We start with a 71-residue minibinder on a DUF2284 domain-containing protein from Archaeoglobales. Structures and outcomes alike are computed, not measured: the effect of each sequence change is inferred from how well a structure prediction model rates the interface.

Target sequence: MENSENSDERDKPAGKSDKVGLPLEILEKYPLLKNYEIKNIDPAELKLDIRTRWKCMFGCDYYGKRKSCPPFVPEIDEAEKFLKSYRSAFLFMVKFESYDEYMDTKKQIQRFLVEVEGKLVESYPMAFTLFPGGCDLCDECEFPNYENCQARPAVTSMGIRISDLGVELGDKWLVSMILLE

Starting binder sequence: MSEWKTIFEEEDGKLEILRDEDGDVWVRISYDGESIEFDVDDPEGWERARNFTKRNGKRYFDMSLVMQLVV

Backbone model:
């Protein structure tokens, strides 16, 4: 018989944290990230769309200027191989309310992801994160100097359409990805 | 028939999105009485929008954010 709640060995031994495995205590450092959601995804099932790279090239000021953005991120074929090499991944989604909050929220997500990845690699050597948009970690970008660049590819720069991730068109979510193993 | 959905509205600027009957997605960016519309699948539209936002000097229309909201 299962226990009166679920299992009898006391509380379930950290059942949720066993499934998620993310160091979410780090969120305590980032007050703008309190309205967040985490979803499991299978990165191998993502269909990449090369046209996101076209939008980067013509429409975004970060193109050619950030390590997180084309042409410094993998080409779509290599991005596909990269994503298919993972069997466990999470979307980390943060709701924001106003345009005034956008840049500060984005920066906090990016700093959070740097810390999360650094913690995760202690147990998952291939842990890797994708940013919600082009890198804004530094006040002034010094790339390509590489000395302290902690940028990661933007989700859309990898060919991923946000609308394919269950986010309604125009909804104010900043979406990032945590590839675990 | 879809209607324009307002994503951001400020005193002098507005960002709107539309999915038309054919399923095409459009963006409208307005600033101080001027506006530009473009189909998100038109690369020249993205370039015109970027130039429009630079010409008006308003950081409110960060094209990185526009892309995340409509892609």
């Amino acid at each position: 018989m299962e226990n009166s709640e679920n299992s009898d060995e006391r509380d379930k031994p950290a059942g949720k944290s066993d499934k998620v495995g993310l160091p979410l205590e780090i969120l305590e450092k980032y007050p703008l990230l309190k309205n967040y959601e985490i979803k499991n995804i299978d990165p191998a099932e993502l269909k990449l769309d090369i046209r996101t790279r076209w939008k980067c090239m013509f429409g975004c000021d970060y193109y050619g200027k950030r390590k997180s953005c084309p042409p410094f991120v993998p080409e779509i074929d290599e991005a596909e191989k990269f994503l298919k090499s993972y069997r466990s991944a999470f979307l980390f989604m943060v709701k924001f309310e106003s345009y005034d909050e956008y840049m500060d929220t984005k920066k906090q997500i990016q700093r959070f992801l740097v810390e999360v990845e650094g913690k995760l690699v202690e147990s998952y050597p291939m842990a890797f994160t994708l940013f919600p948009g082009g890198c804004d970690l530094c006040d002034e970008c010094e790339f390509p100097n590489y000395e302290n660049c902690q940028a990661r590819p933007a989700v859309t720069s990898m060919g991923i359409r946000i609308s394919d991730l269950g986010v309604e068109l125009g909804d104010k979510w900043l979406v990032s990805m945590i590839l675990l193993e | 028939m879809s209607e324009w959905k307002t994503i951001f509205e400020e005193e002098d600027g507005k960002l709107e999105i539309l999915r038309d009957e054919d399923g095409d997605v459009w963006v409208r960016i307005s600033y101080d009485g001027e506006s530009i519309e473009f189909d998100v699948d038109d690369p020249e539209g993205w370039e015109r929008a970027r130039n429009f936002t630079k010409r008006n000097g308003k950081r409110y229309f960060d094209m990185s954010l526009v892309m995340q909201l409509v892609v």

In the predicted complex, the binder lays its first strand, its two helices and the loop between them across the target. On strand 1, binder I7 packs on the target's G170 and K172, while F8 sits against F96, S98 and Y99. Helix 1 brings binder R50 and K54 to the target's D61. Helix 2 places L65 among the target's aromatics F96, Y99 and Y102, and M67 over K55 and C56. Binder D41, in a loop, forms a salt bridge with target K55. One awkward spot is binder E10, whose negative charge lies close to that of target D100.

The first round makes a single mutation, Y60→P, in the loop leading into helix 2. In the starting design, Y60 makes a backbone hydrogen bond to the target's Y99. With Y60→P, binding is predicted to come out stronger than for the starting design, so proline is carried forward. The contacts don't explain this: P60 only grazes Y99, the hydrogen bond is gone, and two contacts near the end of helix 2 drop out as well. Proline is a rigid residue, so it may help the loop hold its shape, but that is a guess.

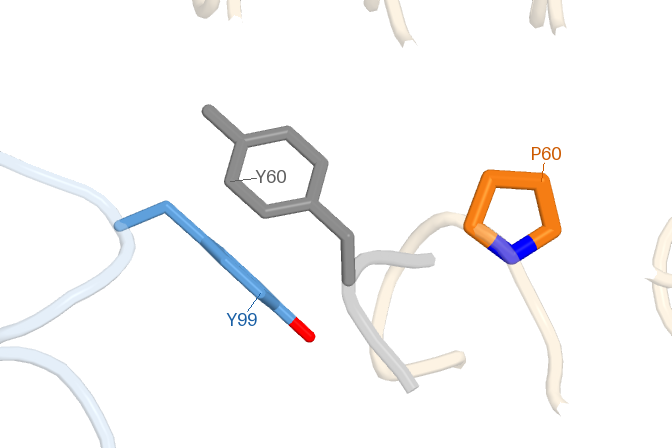
Close-up of Y60→P near target residue Y99, with the old side chain in gray, the new one in orange and the target in blue. The close-ups each come from a single predicted structure, whose polar contacts are dashed; the discussion ignores those that don't recur across predictions.

The next round combines R59→Y, D62→N and L65→R. In the working design, R59 forms a salt bridge with the target's D61, D62 makes a backbone hydrogen bond to Y99 and packs on Y102, and L65 nestles against F96, Y99 and Y102. For the triple variant, the predicted affinity declines sharply, and the working design stays as it was. None of the three new side chains is placed with any confidence, so there are no new contacts to read. Putting a charged arginine where a greasy leucine met aromatic rings is a likely contributor, though the three changes can't be separated.

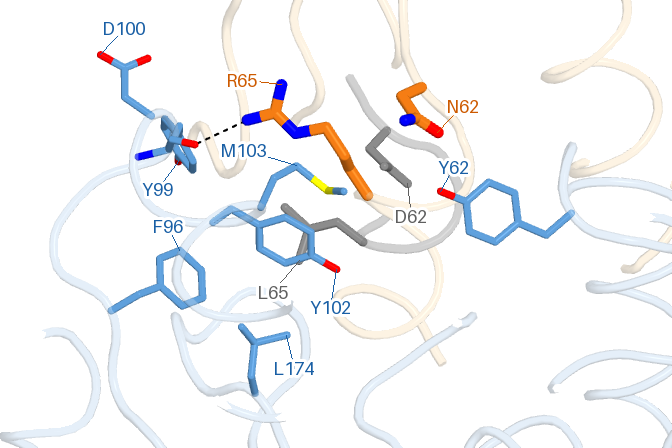
Close-up of L65→R and D62→N, with target residues Y62, F96, Y99, D100, Y102, M103 and L174.

Now comes Q68→E, alone, on helix 2. Q68 lies loosely over a mostly uncharged patch of the target: Y102, P132, G133, I162, L174 and V175. The Q68→E variant is one to drop; it is predicted to bind the target worse. Yet E68 gains a hydrogen bond to the backbone of G133, and binder L69 packs on G170 again, so the contacts alone don't account for the loss. One possibility is that a full negative charge is poorly suited to such uncharged surroundings.

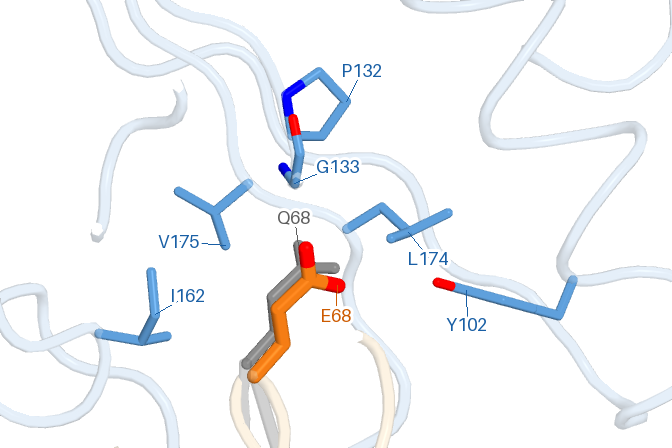
Close-up of Q68→E, with target residues Y102, P132, G133, I162, L174 and V175.

This round pairs K5→R on strand 1 with S64→D at the start of helix 2. K5 forms a salt bridge with the target's D171; S64 has only light contact with C60, Y102, K106, G133 and G134. Probably, the pair leaves the binder holding the target more tightly, and both mutations join the working design. R5 keeps the salt bridge to D171, adds a hydrogen bond to the backbone of L169 and packs on G170. D64 forms a salt bridge with K106, hydrogen-bonds to the backbone of G134 and packs on C60 and G133. An acid facing a lysine is a sensible match, but the round doesn't show how the gain divides between the two positions.

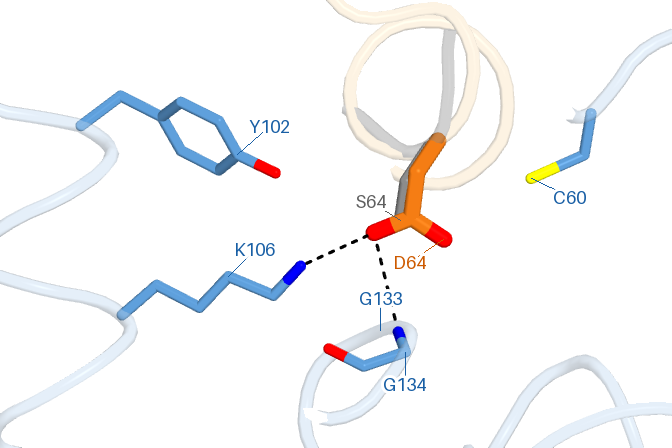
Close-up of S64→D, with target residues C60, Y102, K106, G133 and G134.

V70→I is a small change near the end of helix 2, adding one carbon to a side chain that only brushes the target's L169. The thing to know about V70→I is that it is predicted to weaken the interaction with the target, so valine stays. I70 touches L169 and G170, still lightly. Elsewhere the traffic runs both ways: binder D64 gains a hydrogen bond to Y102 but no longer packs on C60, and R5 comes off G170. These shifts don't settle the matter; the extra bulk may simply be hard to fit.

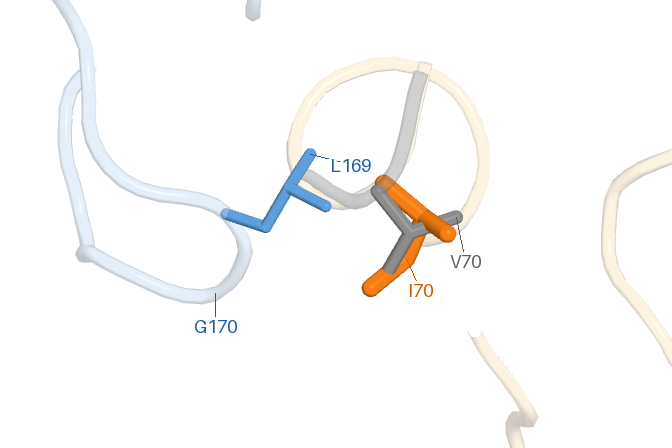
Close-up of V70→I, with target residues L169 and G170.

Two aromatic residues change together next: F8→I on strand 1 and F61→Y in the loop. F8 packs on the target's F96, Y99 and K172, and F61 packs on Y99. Binding with this pair is predicted to worsen, and both phenylalanines remain. I8 merely grazes Y99, and Y61 has no steady contact with the target. Binder R5 also loses its salt bridge to D171. The packing lost at position 8 is a likely part of the cost, since the smaller isoleucine covers less of the target's greasy surface.

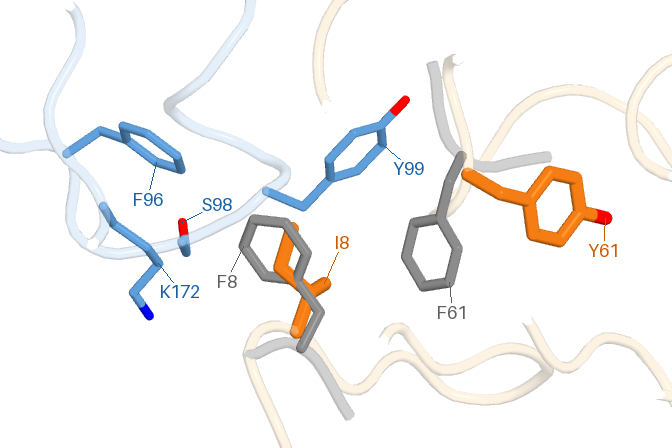
Close-up of F8→I and F61→Y, with target residues F96, S98, Y99 and K172.

Next, E47→V and K54→L on helix 1 are combined with Q68→I on helix 2. E47 packs on the target's F58, K54 forms a salt bridge with D61, and Q68 packs on G133. With these three mutations, binding is predicted to be weaker than for the working design, which is kept. V47 still packs on F58, and I68 rests on both G133 and L174, but L54 finds no steady contact. An uncharged leucine can't replace the salt bridge to D61, which probably accounts for some of the loss.

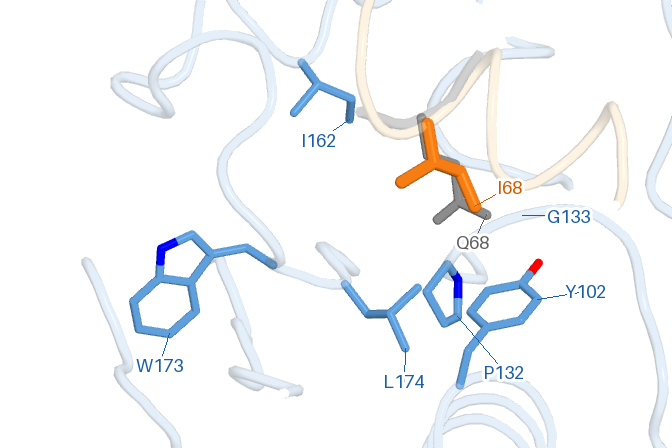
Close-up of Q68→I, with target residues Y102, P132, G133, I162, W173 and L174.

Another trio follows: I17→G on strand 2, with M67→V and Q68→Y on helix 2. I17 packs on the target's L169, M67 covers K55 and C56, and Q68 packs on G133. For this variant, the predicted affinity falls a long way, and nothing is carried forward. Y68 makes plenty of new contacts, packing on I162 and L174 and hydrogen-bonding to the backbone of W173 and V175. But G17 scarcely meets L169, and V67 reaches only K55. Glycine has no side chain to pack with, so the weakened greasy contacts probably outweigh what tyrosine adds.

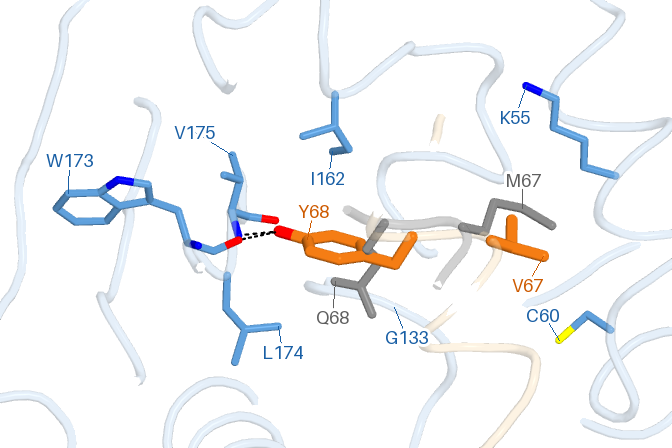
Close-up of Q68→Y and M67→V, with target residues K55, C60, G133, I162, W173, L174 and V175.

The following round takes R5 back to lysine, R5→K, and adds D41→E and Q68→I. R5 holds the target's D171, L169 and G170; D41 forms a salt bridge with K55; Q68 packs on G133. The R5→K, D41→E, Q68→I variant is a drop, predicted to bind the target worse. E41 now forms salt bridges with both R51 and K55, and I68 packs on Y102 and L174. K5, however, only brushes L169. Losing arginine's charged and polar contacts is a plausible reason, although position 68 changes too.

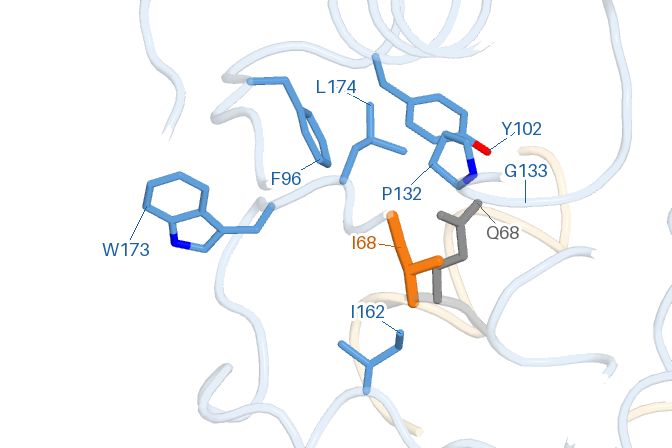
Close-up of Q68→I, with target residues F96, Y102, P132, G133, I162, W173 and L174.

Here F8→D, F61→L and D64→E arrive together. F8 packs on the target's F96, Y99 and K172; F61 packs on Y99; D64 binds K106 and the backbone of G134 while packing on C60 and G133. Probably, this trio leaves the binder holding the target much less tightly, so the working design stands. D8 does form a salt bridge with K172 and a hydrogen bond to the backbone of Y99, and L61 still packs on Y99. E64 keeps D64's contacts except the one with C60. What D8 gives up is the packing on F96, and a charged acid is probably a poor stand-in for a greasy ring there.

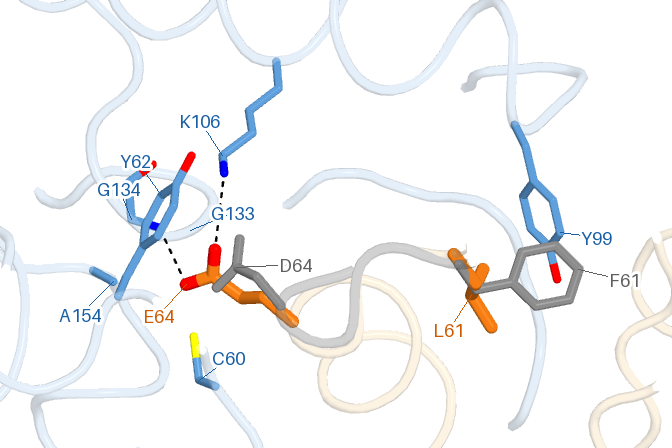
Close-up of D64→E and F61→L, with target residues C60, Y62, Y99, K106, G133, G134 and A154.

E10→R reverses a charge on strand 1, where E10 sits near the like-charged D100 of the target. The thing to know about E10→R is that it is predicted to leave the interaction with the target about as it was, so the glutamate stays. R10 just touches Y99, and no salt bridge to D100 appears. The repulsion goes, but no clear attraction replaces it, which may be why little changes.

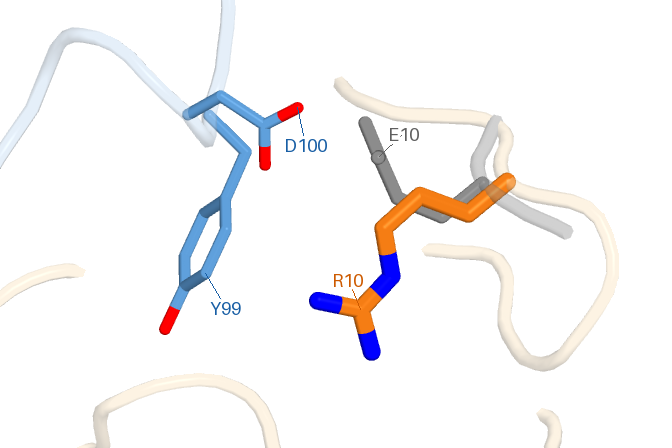
Close-up of E10→R, with target residues Y99 and D100.

This round joins D24→E on strand 3, D41→E in a loop and L65→M on helix 2. D24 has no steady contact with the target, D41 forms a salt bridge with K55, and L65 packs on F96, Y99 and Y102. Binding with the three mutations is predicted to improve, and all three enter the working design. E24 still touches nothing, and M65 packs on the same three aromatics as leucine did. E41 forms salt bridges with both R51 and K55. That second charge pair is a reasonable candidate for the gain, but the round doesn't isolate it.

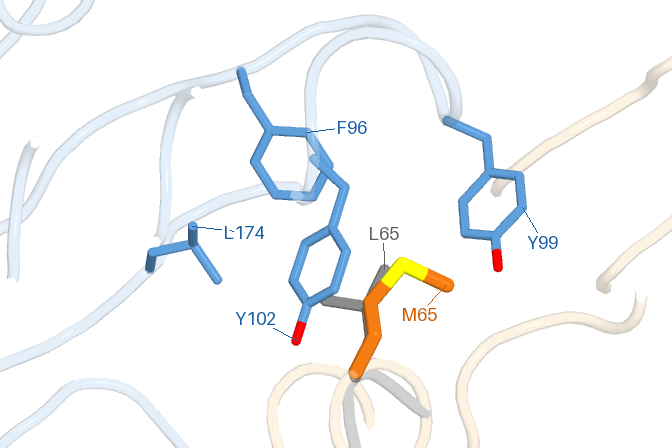
Close-up of L65→M, with target residues F96, Y99, Y102 and L174.

F8→Y on strand 1 now comes with L69→F on helix 2. F8 packs on the target's F96, S98, Y99 and K172; L69 packs on F96 and shares a backbone-to-backbone hydrogen bond with G170. With this pair, binding is predicted to be far weaker than for the working design, which doesn't change. F69 keeps its contacts and adds packing on G170, but Y8 holds only Y99. R5 also loses D171 and G170, and I7 loses its backbone hydrogen bond to K172. Tyrosine's added polar hydroxyl may sit badly in the greasy spot that F8 fills.

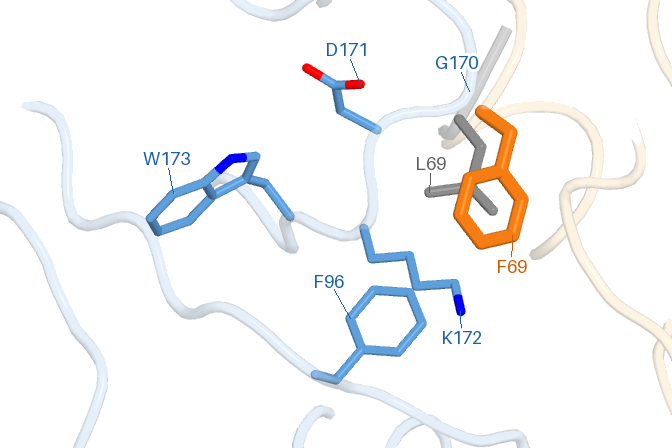
Close-up of L69→F, with target residues F96, G170, D171, K172 and W173.

Next up are I7→V on strand 1, P43→L on helix 1 and D62→H in the loop. I7 packs on the target's G170 and K172 and makes a backbone hydrogen bond to K172; P43 packs on W54 and F58; D62 makes a backbone hydrogen bond to Y99 and packs on Y102. For this variant, the predicted affinity holds steady, and with no gain to carry forward, the working design is retained. H62 adds a second hydrogen bond to Y99 and packs on Y99, Y102 and M103, while L43 also reaches K55. Against that, V7 loses G170, and R5 loses both G170 and its salt bridge to D171. Gains and losses may roughly cancel.

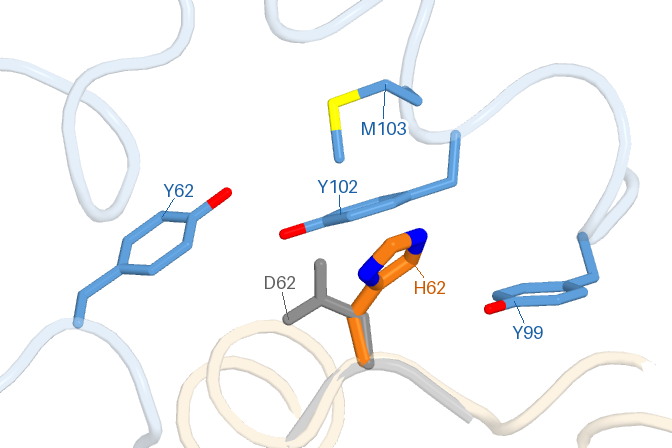
Close-up of D62→H, with target residues Y62, Y99, Y102 and M103.

R59→M and D62→T in the loop are tried with Q68→R on helix 2. R59 packs on the target's Y99 and forms a salt bridge with D100; D62 makes its backbone hydrogen bond to Y99 and packs on Y102; Q68 hydrogen-bonds to Y102 and to the backbone of G133. The R59→M, D62→T, Q68→R variant is another to set aside, predicted to bind the target far worse. R68 packs on Y102 and G133 and finds a hydrogen bond to T156, but M59 has no steady contact and T62 barely meets Y99. Uncharged methionine can't pair with D100, which probably contributes.

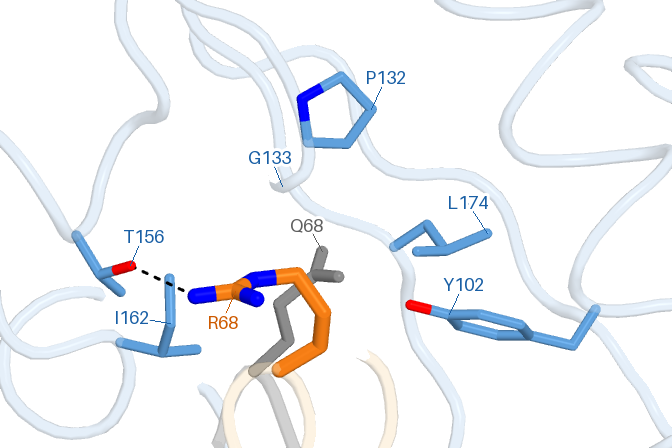
Close-up of Q68→R, with target residues Y102, P132, G133, T156, I162 and L174.

The best design is therefore the one that carries K5→R, D24→E, D41→E, Y60→P, S64→D and L65→M, and it is predicted to bind far better than the starting design.

Final binder sequence: MSEWRTIFEEEDGKLEILRDEDGEVWVRISYDGESIEFDVEDPEGWERARNFTKRNGKRPFDMDMVMQLVV

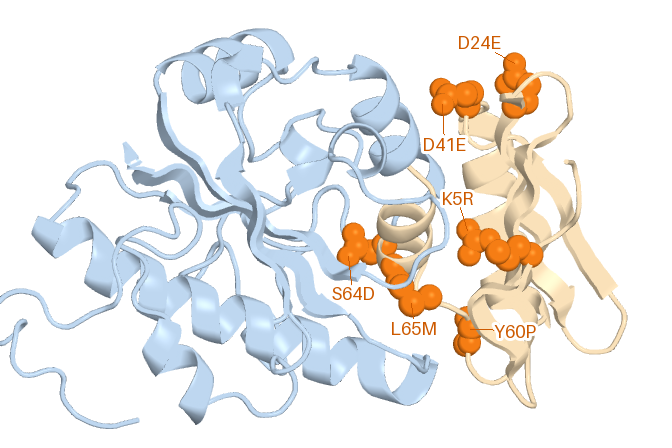
The whole final complex, with the target in pale blue, the binder in pale orange and the side chains that differ from the start shown as orange spheres.

What does this target want from a binder? First, the predictions favor greasy side chains against its aromatic patch. Position 8 wants phenylalanine: isoleucine, aspartate and tyrosine all lose packing there, and each appears in a losing combination. Position 65 suits leucine or methionine, and I17 and M67 look worth keeping for their packing on L169 and on K55 and C56.

Second, they favor charges matched to the target's own. Acids suit positions 41 and 64, facing R51 and K55, and K106. Bases suit positions 5, 54 and 59, facing D171, D61 and D100. Most of this evidence comes from combined mutations, so it is suggestive rather than settled.

Some positions call for restraint. Glutamine is the safest choice at 68: glutamate does worse on its own, and isoleucine, tyrosine and arginine all appear in losing sets, even when they add contacts. Valine is preferred at 70 and proline at 60, both from single changes. Position 10 seems indifferent to its charge. Above all, avoid trading F8's packing for polarity, or a working salt bridge for a greasy side chain, and don't assume that more contacts mean a better predicted binder.